Substitutions in a minibinder against the SH3 domain-binding protein 4 ZU5 domain

The target is the ZU5 domain of human SH3 domain-binding protein 4.

Target sequence: TNIVCKLDSSGGAVQLPDTSISIHVPEGHVAPGETQQISMKALLDPPLELNSDRSCSISPVLEVKLSNLEVKTSIILEMKVSAEIKNDLFSKSTVGLQCLRSDSKEGPYVSVPLNCSCGDTVQAQLHNLEPCMYVAVV

Starting binder sequence: SPVDPDIVLAILGVTYAQAEELPGSQTIKNNIERMARRIERGELSDDEIRRELRQIHEDFYALRRANQ

Structure prediction before any mutation:
């Protein structure tokens, strides 16, 4: 699944079709008369290292590309993830939500700060606007 | 590095919830439940936990690919 979307200085939201993954772009993120092209592509399989006795991926790995790197505002990646735990059979420990970023599909993946991880929603600012990979894990 | 069984139980719970939205997942769900009970009873070593968890995740992603 992928999408390519063109925005002007008024910004907007770009949603990956048939998913709850979106990028929110504020008004004024580029100068008037300039454009932005945002590309998102979901990769099918997460890297093996993200599923272990210490972590579990809960989103696809998302490749994000921006055509215009002269960005004046923060741009927000938002994902709704299912991290609810059945309470009758499994641990009552809460799982920690993280958003990870990598310069390549193979890694290494490192944490990025979250704006919000309320309920089953993860929001993170796009880090280092170069093309890169994002994934949510528990 | 030792396995923390509470973390593994939490991970199994997450995978179980993902499996509930995947057609044909009943065998995977049954295996997760059995593994959780064995962990709680102290019946699995760290190596057995890592091996069985890997198998559960491989089975889950194989089923997910089959449903696409």
């Amino acid at each position: 699944t992928n999408i390519v979307c063109k925005l002007d200085s008024s910004g907007g939201a770009v949603q990956l079709p048939d998913t709850s993954i979106s990028i929110h772009v504020p008004e004024g993120h580029v100068a008037p008369g300039e454009t932005q092209q945002i590309s998102m592509k979901a990769l099918l399989d997460p890297p093996l290292e993200l599923n272990s006795d210490r972590s579990c991926s809960i989103s696809p790995v998302l490749e994000v590309k921006l055509s215009n790197l002269e960005v004046k505002t923060s741009i927000i990646l938002e994902m709704k993830v299912s991290a609810e735990i059945k309470n009758d059979l499994f641990s009552k420990s809460t799982v920690g939500l993280q958003c990870l970023r990598s310069d390549s599909k193979e890694g290494p993946y490192v944490s990025v700060p979250l704006n919000c991880s309320c309920g089953d929603t993860v929001q993170a600012q796009l880090h280092n606007l170069e093309p890169c990979m994002y994934v949510a894990v528990v | 590095s030792p396995v923390d069984p509470d973390i593994v139980l939490a991970i199994l719970g997450v995978t179980y919830a993902q499996a509930e939205e995947l057609p044909g997942s009943q065998t995977i769900k049954n295996n997760i439940e059995r593994m959780a009970r064995r962990i709680e009873r102290g019946e699995l070593s760290d190596d057995e936990i890592r091996r069985e968890l890997r198998q559960i995740h491989e089975d889950f992603y194989a089923l997910r690919r089959a449903n696409q």

Every structure and every verdict on binding here comes from a computed prediction of the interface, not from measurement.

Does G13Y/E33L undermine what the starting design already does well against the target? No, it is predicted to keep pace, and the starting design remains the current lead. In helix 1, Gly13 grazes target Ile85 and Phe90, while the much larger tyrosine only brushes target Asp88. In helix 2, Leu33 loses the contact Glu33 makes with target Leu89. The binder shifts, and new packing by its Ala10 and Val14 may compensate.

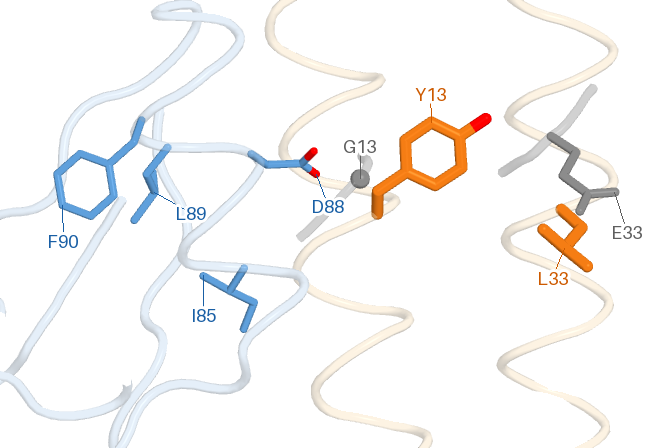
G13Y/E33L, with old side chains in gray, new ones in orange, and target Ile85, Asp88, Leu89 and Phe90 in blue. Each close-up shows one of several predicted models, with close polar atoms joined by dashes; some don't hold up in repeat predictions, and the text doesn't count them.

Does A10M/Y16D, in helix 1, weaken binding? No, predicted binding looks unaffected, and neither substitution is kept. Methionine reaches target Val95, which alanine only skims. Asp16 still lies against target Phe90, as Tyr16 does, so an aromatic ring may be dispensable here, although the two substitutions could offset each other.

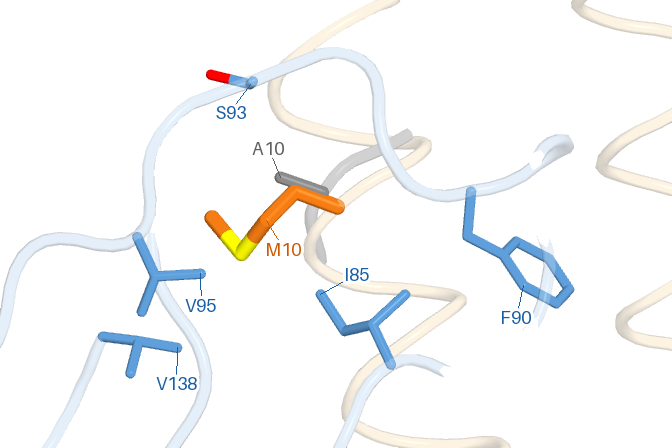
A10M with target Ile85, Phe90, Ser93, Val95 and Val138.

How does S1E/Y61V affect the binder's recognition of the target? Predicted recognition suffers, and the mutant is dropped. At the binder's N-terminus, a hydrogen bond to target Arg54 becomes a salt bridge. In helix 3, Tyr61 rests on target Pro46 and hydrogen-bonds to target Ser57, while the short valine does neither. Binder Gln18 also loses its bond to the Ser57 backbone. These losses may matter together, but neither substitution is isolated here.

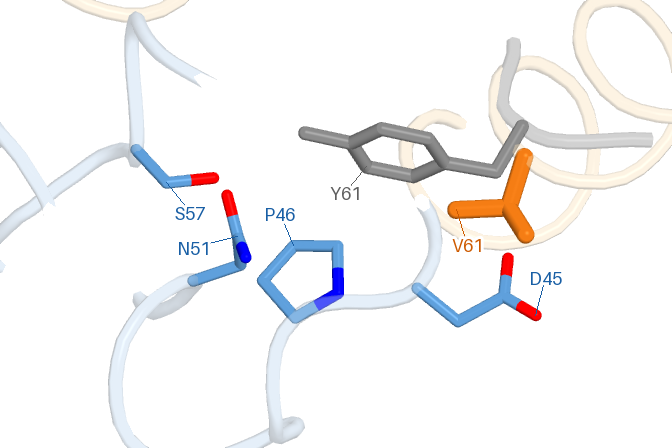
Y61V with target Asp45, Pro46, Asn51 and Ser57.

Does A10T/H57Y undermine what the current lead does well? No, it is predicted to build on it, and this mutant becomes the current lead. Thr10 in helix 1 supplies a hydroxyl that bonds to the backbone of target Ser93. In helix 3, His57 packs only against target Asn51, whereas tyrosine also covers Ser52 and Cys56 and hydrogen-bonds to the backbone of Ser52 and Ser55. Either substitution could help by satisfying exposed backbone groups.

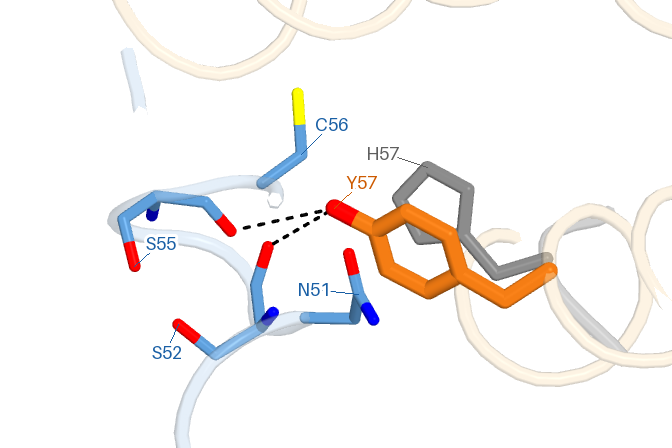
H57Y with target Asn51, Ser52, Ser55 and Cys56.

Does L12H, in helix 1, weaken binding? Yes, predicted binding is far weaker, so leucine stays. Leu12 sits against target Phe90, a natural pairing of hydrophobic side chains. With the more polar histidine, the binder cannot be placed reliably, so its new contacts are unknown. The leucine probably helps anchor the interface.

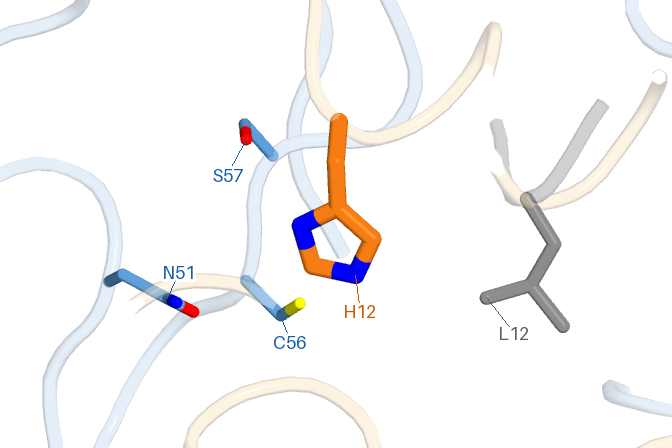
L12H, with the old binder laid onto the new pose, beside target Asn51, Cys56 and Ser57.

What does I7R/Y61F do to recognition of the target? Predicted recognition improves, making this the current lead. In helix 1, Ile7 simply leans on target Arg54, but arginine, long and rich in hydrogen-bond donors, engages the backbone of target Arg54 and Val138. Binder Phe61, lacking a hydroxyl, gives up the bond to target Ser57 while keeping Pro46 and adding Asn51. This mutant alone cannot divide the credit.

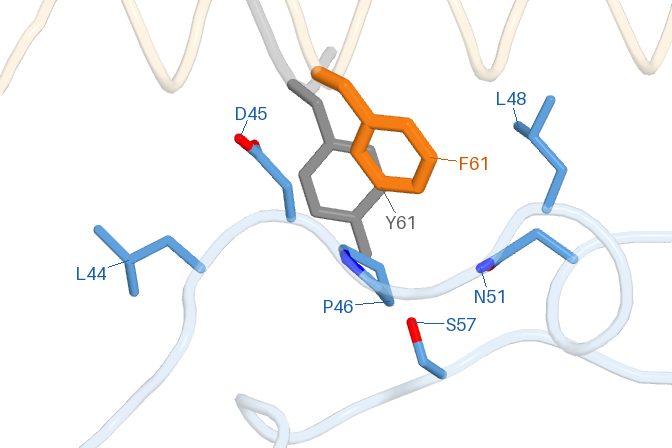
Y61F with target Leu44, Asp45, Pro46, Leu48, Asn51 and Ser57.

Does S1E on its own undercut the current lead? No, it keeps pace in the prediction and is not adopted. Ser1 hydrogen-bonds to target Arg54, whereas glutamate this time hardly reaches it. A charge pair at a presumably mobile chain end seems to offer little.

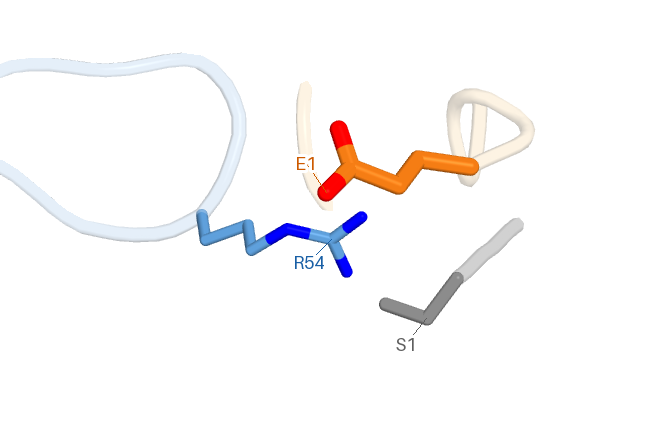
S1E with target Arg54.

Does T15F, in helix 1, weaken binding? Yes, it is predicted to, and threonine stays. Phenylalanine presses on target Cys56, which Thr15 only grazes, but binder Tyr57 loses its packing and hydrogen bond with target Ser52. Since both rings contact Cys56, the added bulk may crowd the tyrosine.

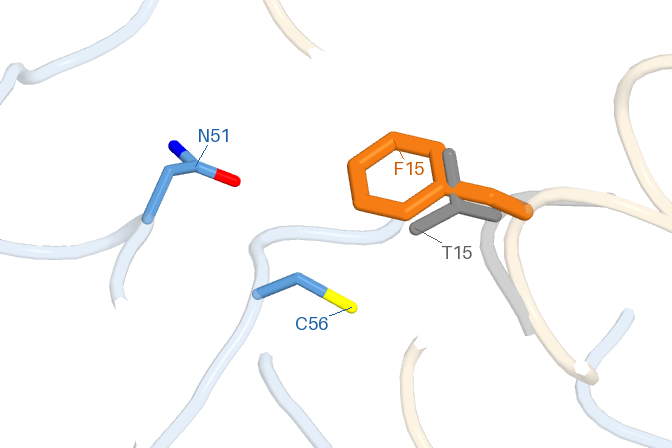
T15F with target Asn51 and Cys56.

How well does the binder recognise the target with D6Q/A17K, both in helix 1? Less well, by prediction, so the pair is set aside. Gln6 loses the contact Asp6 has with target Lys92. Ala17 scarcely meets target Glu84, while lysine forms a salt bridge with it and lies along Ile85 and Lys86. However, binder Thr10 loses its bond to the target Ser93 backbone, and binder Val14 leaves target Cys56. Such losses may outweigh an attractive charge pair.

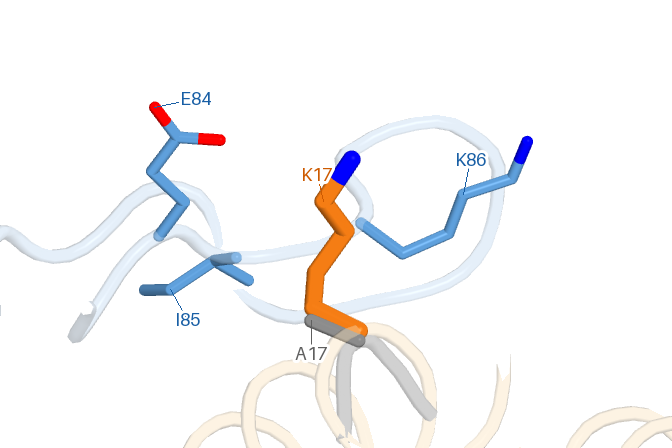
A17K with target Glu84, Ile85 and Lys86.

Does D6N/Y57H undermine the strengths of the current lead? No, it is predicted to hold level, and the current lead stands. Asn6 contacts target Lys92 just as aspartate does. His57 gives up the tyrosine's backbone hydrogen bonds and only brushes target Asn51 and Cys56. New packing by binder Val14 and Gln18 may compensate, so the tyrosine does not appear indispensable.

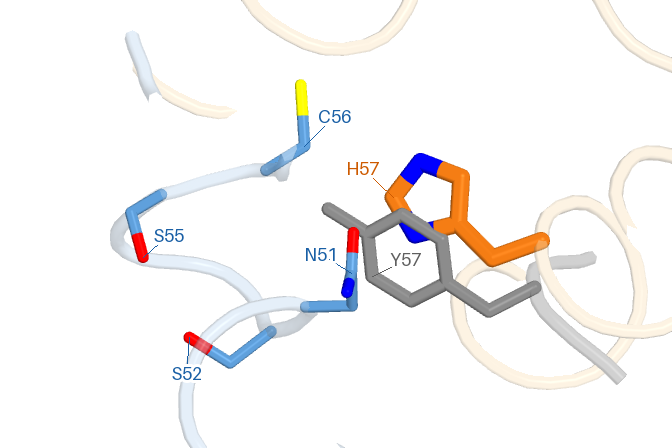
Y57H with target Asn51, Ser52, Ser55 and Cys56.

Does E33K, a charge reversal in helix 2, weaken binding? No, computed binding looks much the same, and Glu33 stays. In the current lead, glutamate only skims target Asn87, Leu89 and Phe90, and lysine is similarly loose beside Asn87 and Phe90. The position seems too peripheral for its charge to count.

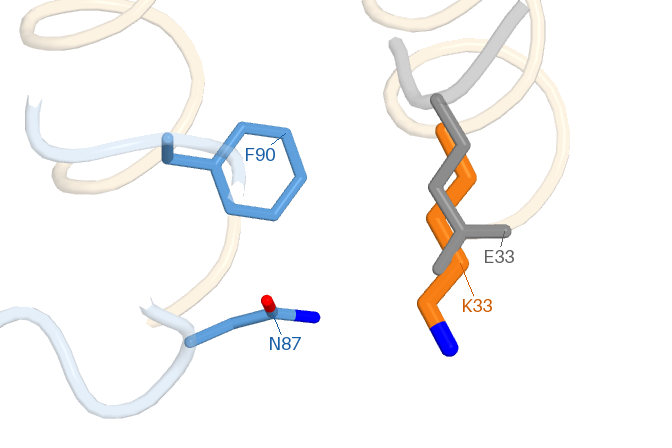
E33K with target Asn87 and Phe90.

What is the effect of R7Y/R64V on recognition? It looks essentially the same in the prediction, and neither substitution is carried forward. Tyr7 preserves the bonds to the backbone of target Arg54 and Val138, adds one to Ser55 and packs broadly, but binder Ile11 loses contact with target Asp53, Arg54 and Ser55. In helix 3, valine cannot replace the bond from Arg64 to the target Leu44 backbone. Gains and losses may cancel.

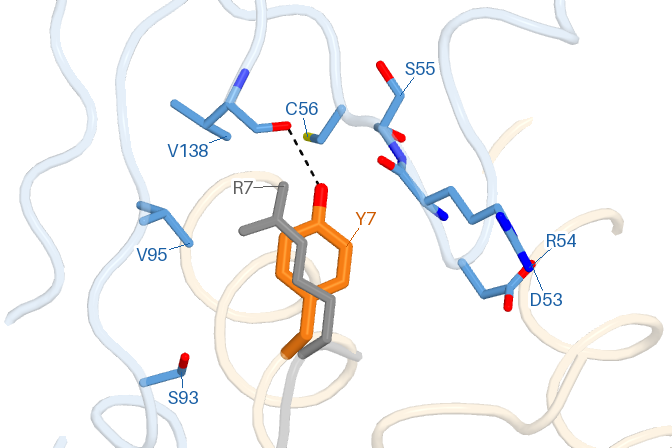
R7Y with target Asp53, Arg54, Ser55, Val95 and Val138.

Does E40K, in helix 2, undermine what the current lead does well? No, it is predicted to build on it slightly, and the mutant becomes the current lead. Glu40 forms a salt bridge with target Lys92. Lysine instead hydrogen-bonds to the backbone of target Asp88 and Leu89, while still resting on Leu89. Its amino group plausibly suits the carbonyls of this loop.

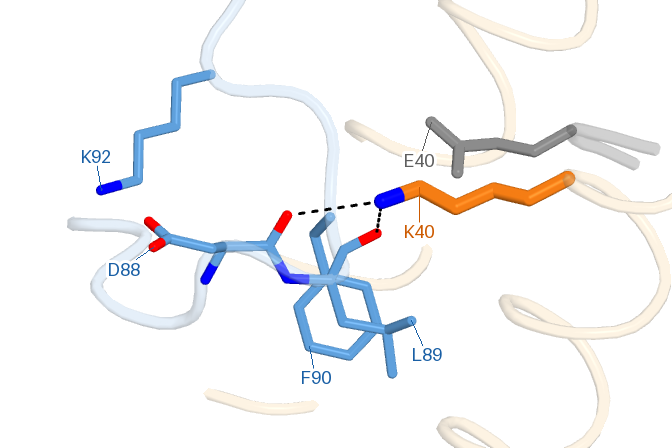
E40K with target Asp88, Leu89, Phe90 and Lys92.

Does V3Y/Y57I weaken binding? Yes, predicted binding falls sharply, and the mutant is discarded. Position 3, in the binder's opening loop, only grazes target Asp53 with either side chain. Ile57 keeps target Asn51 but loses the tyrosine's packing against Ser52 and Cys56 and its backbone hydrogen bonds. Binder Arg50 also loses its salt bridge to target Asp53. The branched, nonpolar isoleucine is the likelier cause, though it is not tested alone.

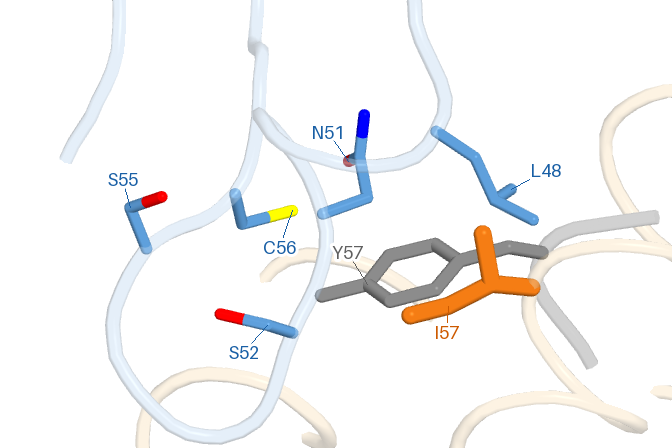
Y57I with target Leu48, Asn51, Ser52, Ser55 and Cys56.

How does R7I, a return to the starting residue, affect recognition? Predicted recognition suffers, so arginine stays. Isoleucine packs against target Arg54 and Val95, but its side chain cannot bond to the backbone of Arg54 or Val138. This single substitution suggests that those bonds matter, and that Arg7 contributes to the earlier gain from I7R/Y61F.

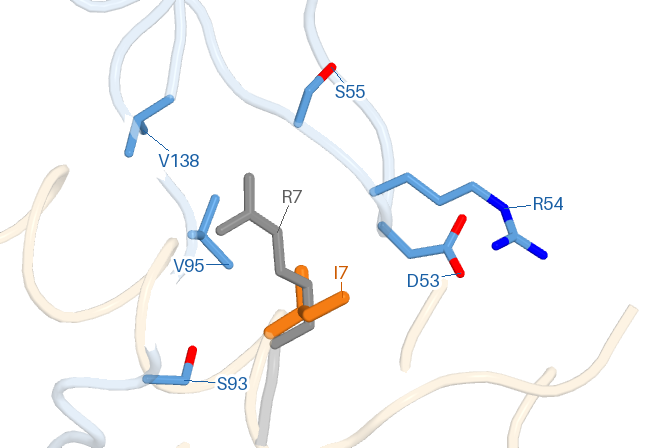
R7I with target Asp53, Arg54, Ser55, Ser93, Val95 and Val138.

Does T10S/R54V undercut the current lead? Yes, the predicted loss is large, and neither substitution is kept. In the current lead, Thr10 hydrogen-bonds to target Ser91, and the binder's own Arg54, in helix 3, just brushes target Leu48. The mutant has no dependable placement, so contacts cannot explain the result or single out either substitution.

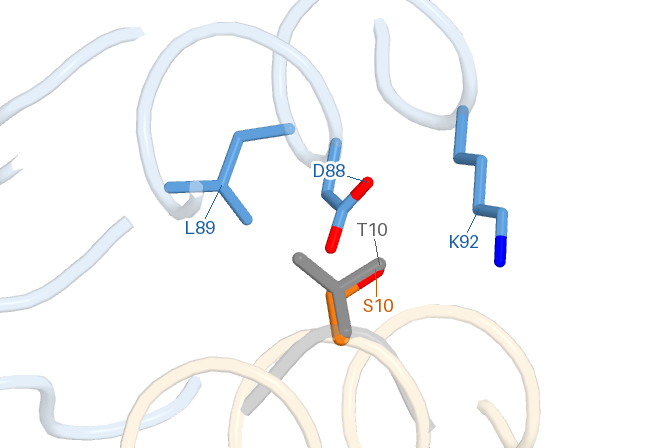
T10S, with the old binder laid onto the new pose, beside target Asp88, Leu89 and Lys92.

Does F61Y, in helix 3, weaken binding? No, modelled binding looks unaffected, and Phe61 stays. Tyrosine keeps target Pro46 and trades packing against Asn51 for a hydrogen bond to Ser57, while binder Arg64 and Arg65 lose their links to target Leu44 and Asp45. The hydroxyl appears to bring no net benefit.

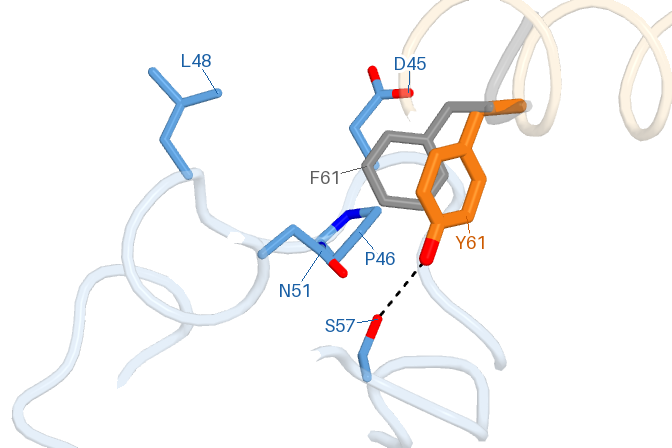
F61Y with target Asp45, Pro46, Leu48, Asn51 and Ser57.

What does I11L/F61V do to recognition of the target? Predicted recognition improves slightly, and this mutant becomes the current lead. In helix 1, Leu11 keeps the isoleucine's contacts along target Asp53 to Cys56 and also reaches Val138. Val61 gives up target Pro46 and Asn51 and only skims Leu44. Since valine here also appears in an earlier mutant that fares worse, the leucine's shape is the more plausible source of the gain, though this is unproven.

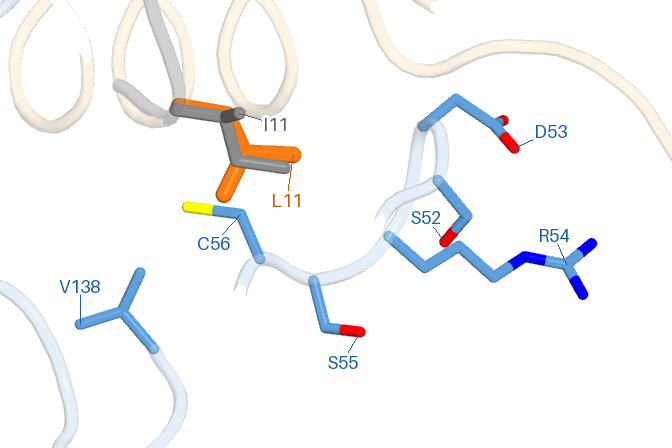
I11L with target Ser52, Asp53, Arg54, Ser55, Cys56 and Val138.

Does L11I/P23R undermine what the current lead does well? Yes, it is predicted to, and the current lead stands. Ile11 no longer reaches target Val138, and binder Gln18 and Glu21 lose their hydrogen bonds to target Ser57 and Ser82. That fits a preference for leucine. However, although binder position 23 makes no lasting target contact either way, removing its proline could alter the loop it sits in.

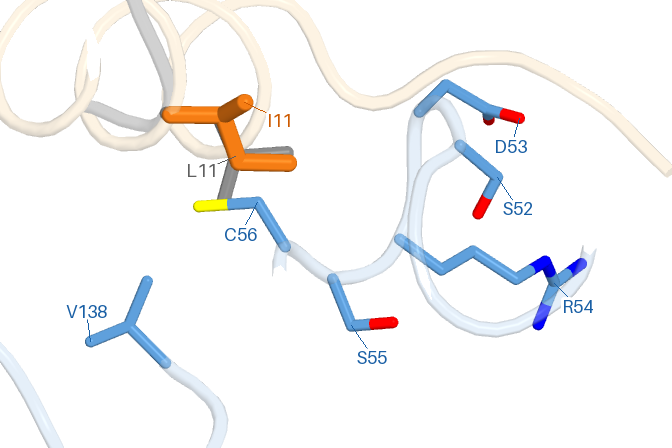
L11I with target Ser52, Asp53, Arg54, Ser55, Cys56 and Val138.

The best design overall carries I7R/A10T/I11L/E40K/H57Y/Y61V. It is predicted to bind far better than the starting design, with a confidently modelled interface.

Final binder sequence: SPVDPDRVLTLLGVTYAQAEELPGSQTIKNNIERMARRIKRGELSDDEIRRELRQIYEDFVALRRANQ

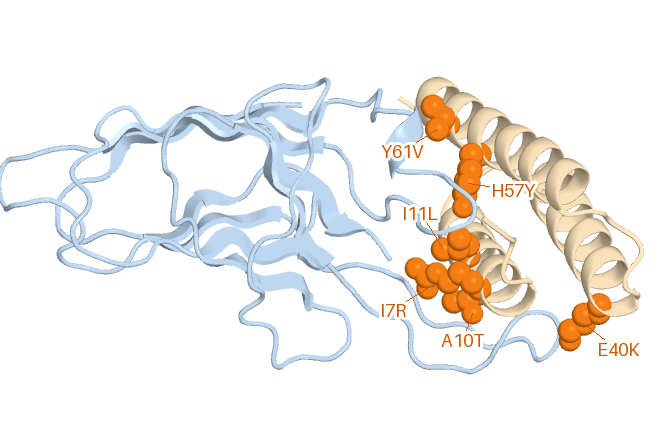
The whole final complex, with the target in pale blue, the binder in pale orange and side chains that differ from the start as orange spheres.

The predictions favor a binder that meets this target's loops with hydrophobic packing and hydrogen bonds to their backbone. Along target Asn51 to Cys56 and nearby Val138, they favor a long hydrogen-bond donor at binder position 7 (arginine, possibly tyrosine), an aliphatic side chain at 11 (probably best as leucine) and a polar aromatic at 57 (tyrosine, with histidine tolerated in one pairing). Binder Arg50 adds a salt bridge to target Asp53. Around target Leu89 and Phe90, they favor hydrophobic Leu12, supported by binder Ile32 and Ala36, with Lys40 offering a donor to the backbone. Binder Thr10 seems worth keeping, although its effect is never isolated.

The substitutions to avoid, by these predictions, are histidine at binder position 12, bulky phenylalanine at 15, isoleucine at 7 and probably at 57, and the pair T10S/R54V. Binder positions 1 and 33 look tolerant, and the need for a ring at 61 seems to depend on the accompanying substitutions. A new salt bridge is no assurance of better predicted binding, especially when existing bonds to the target's backbone are lost along the way.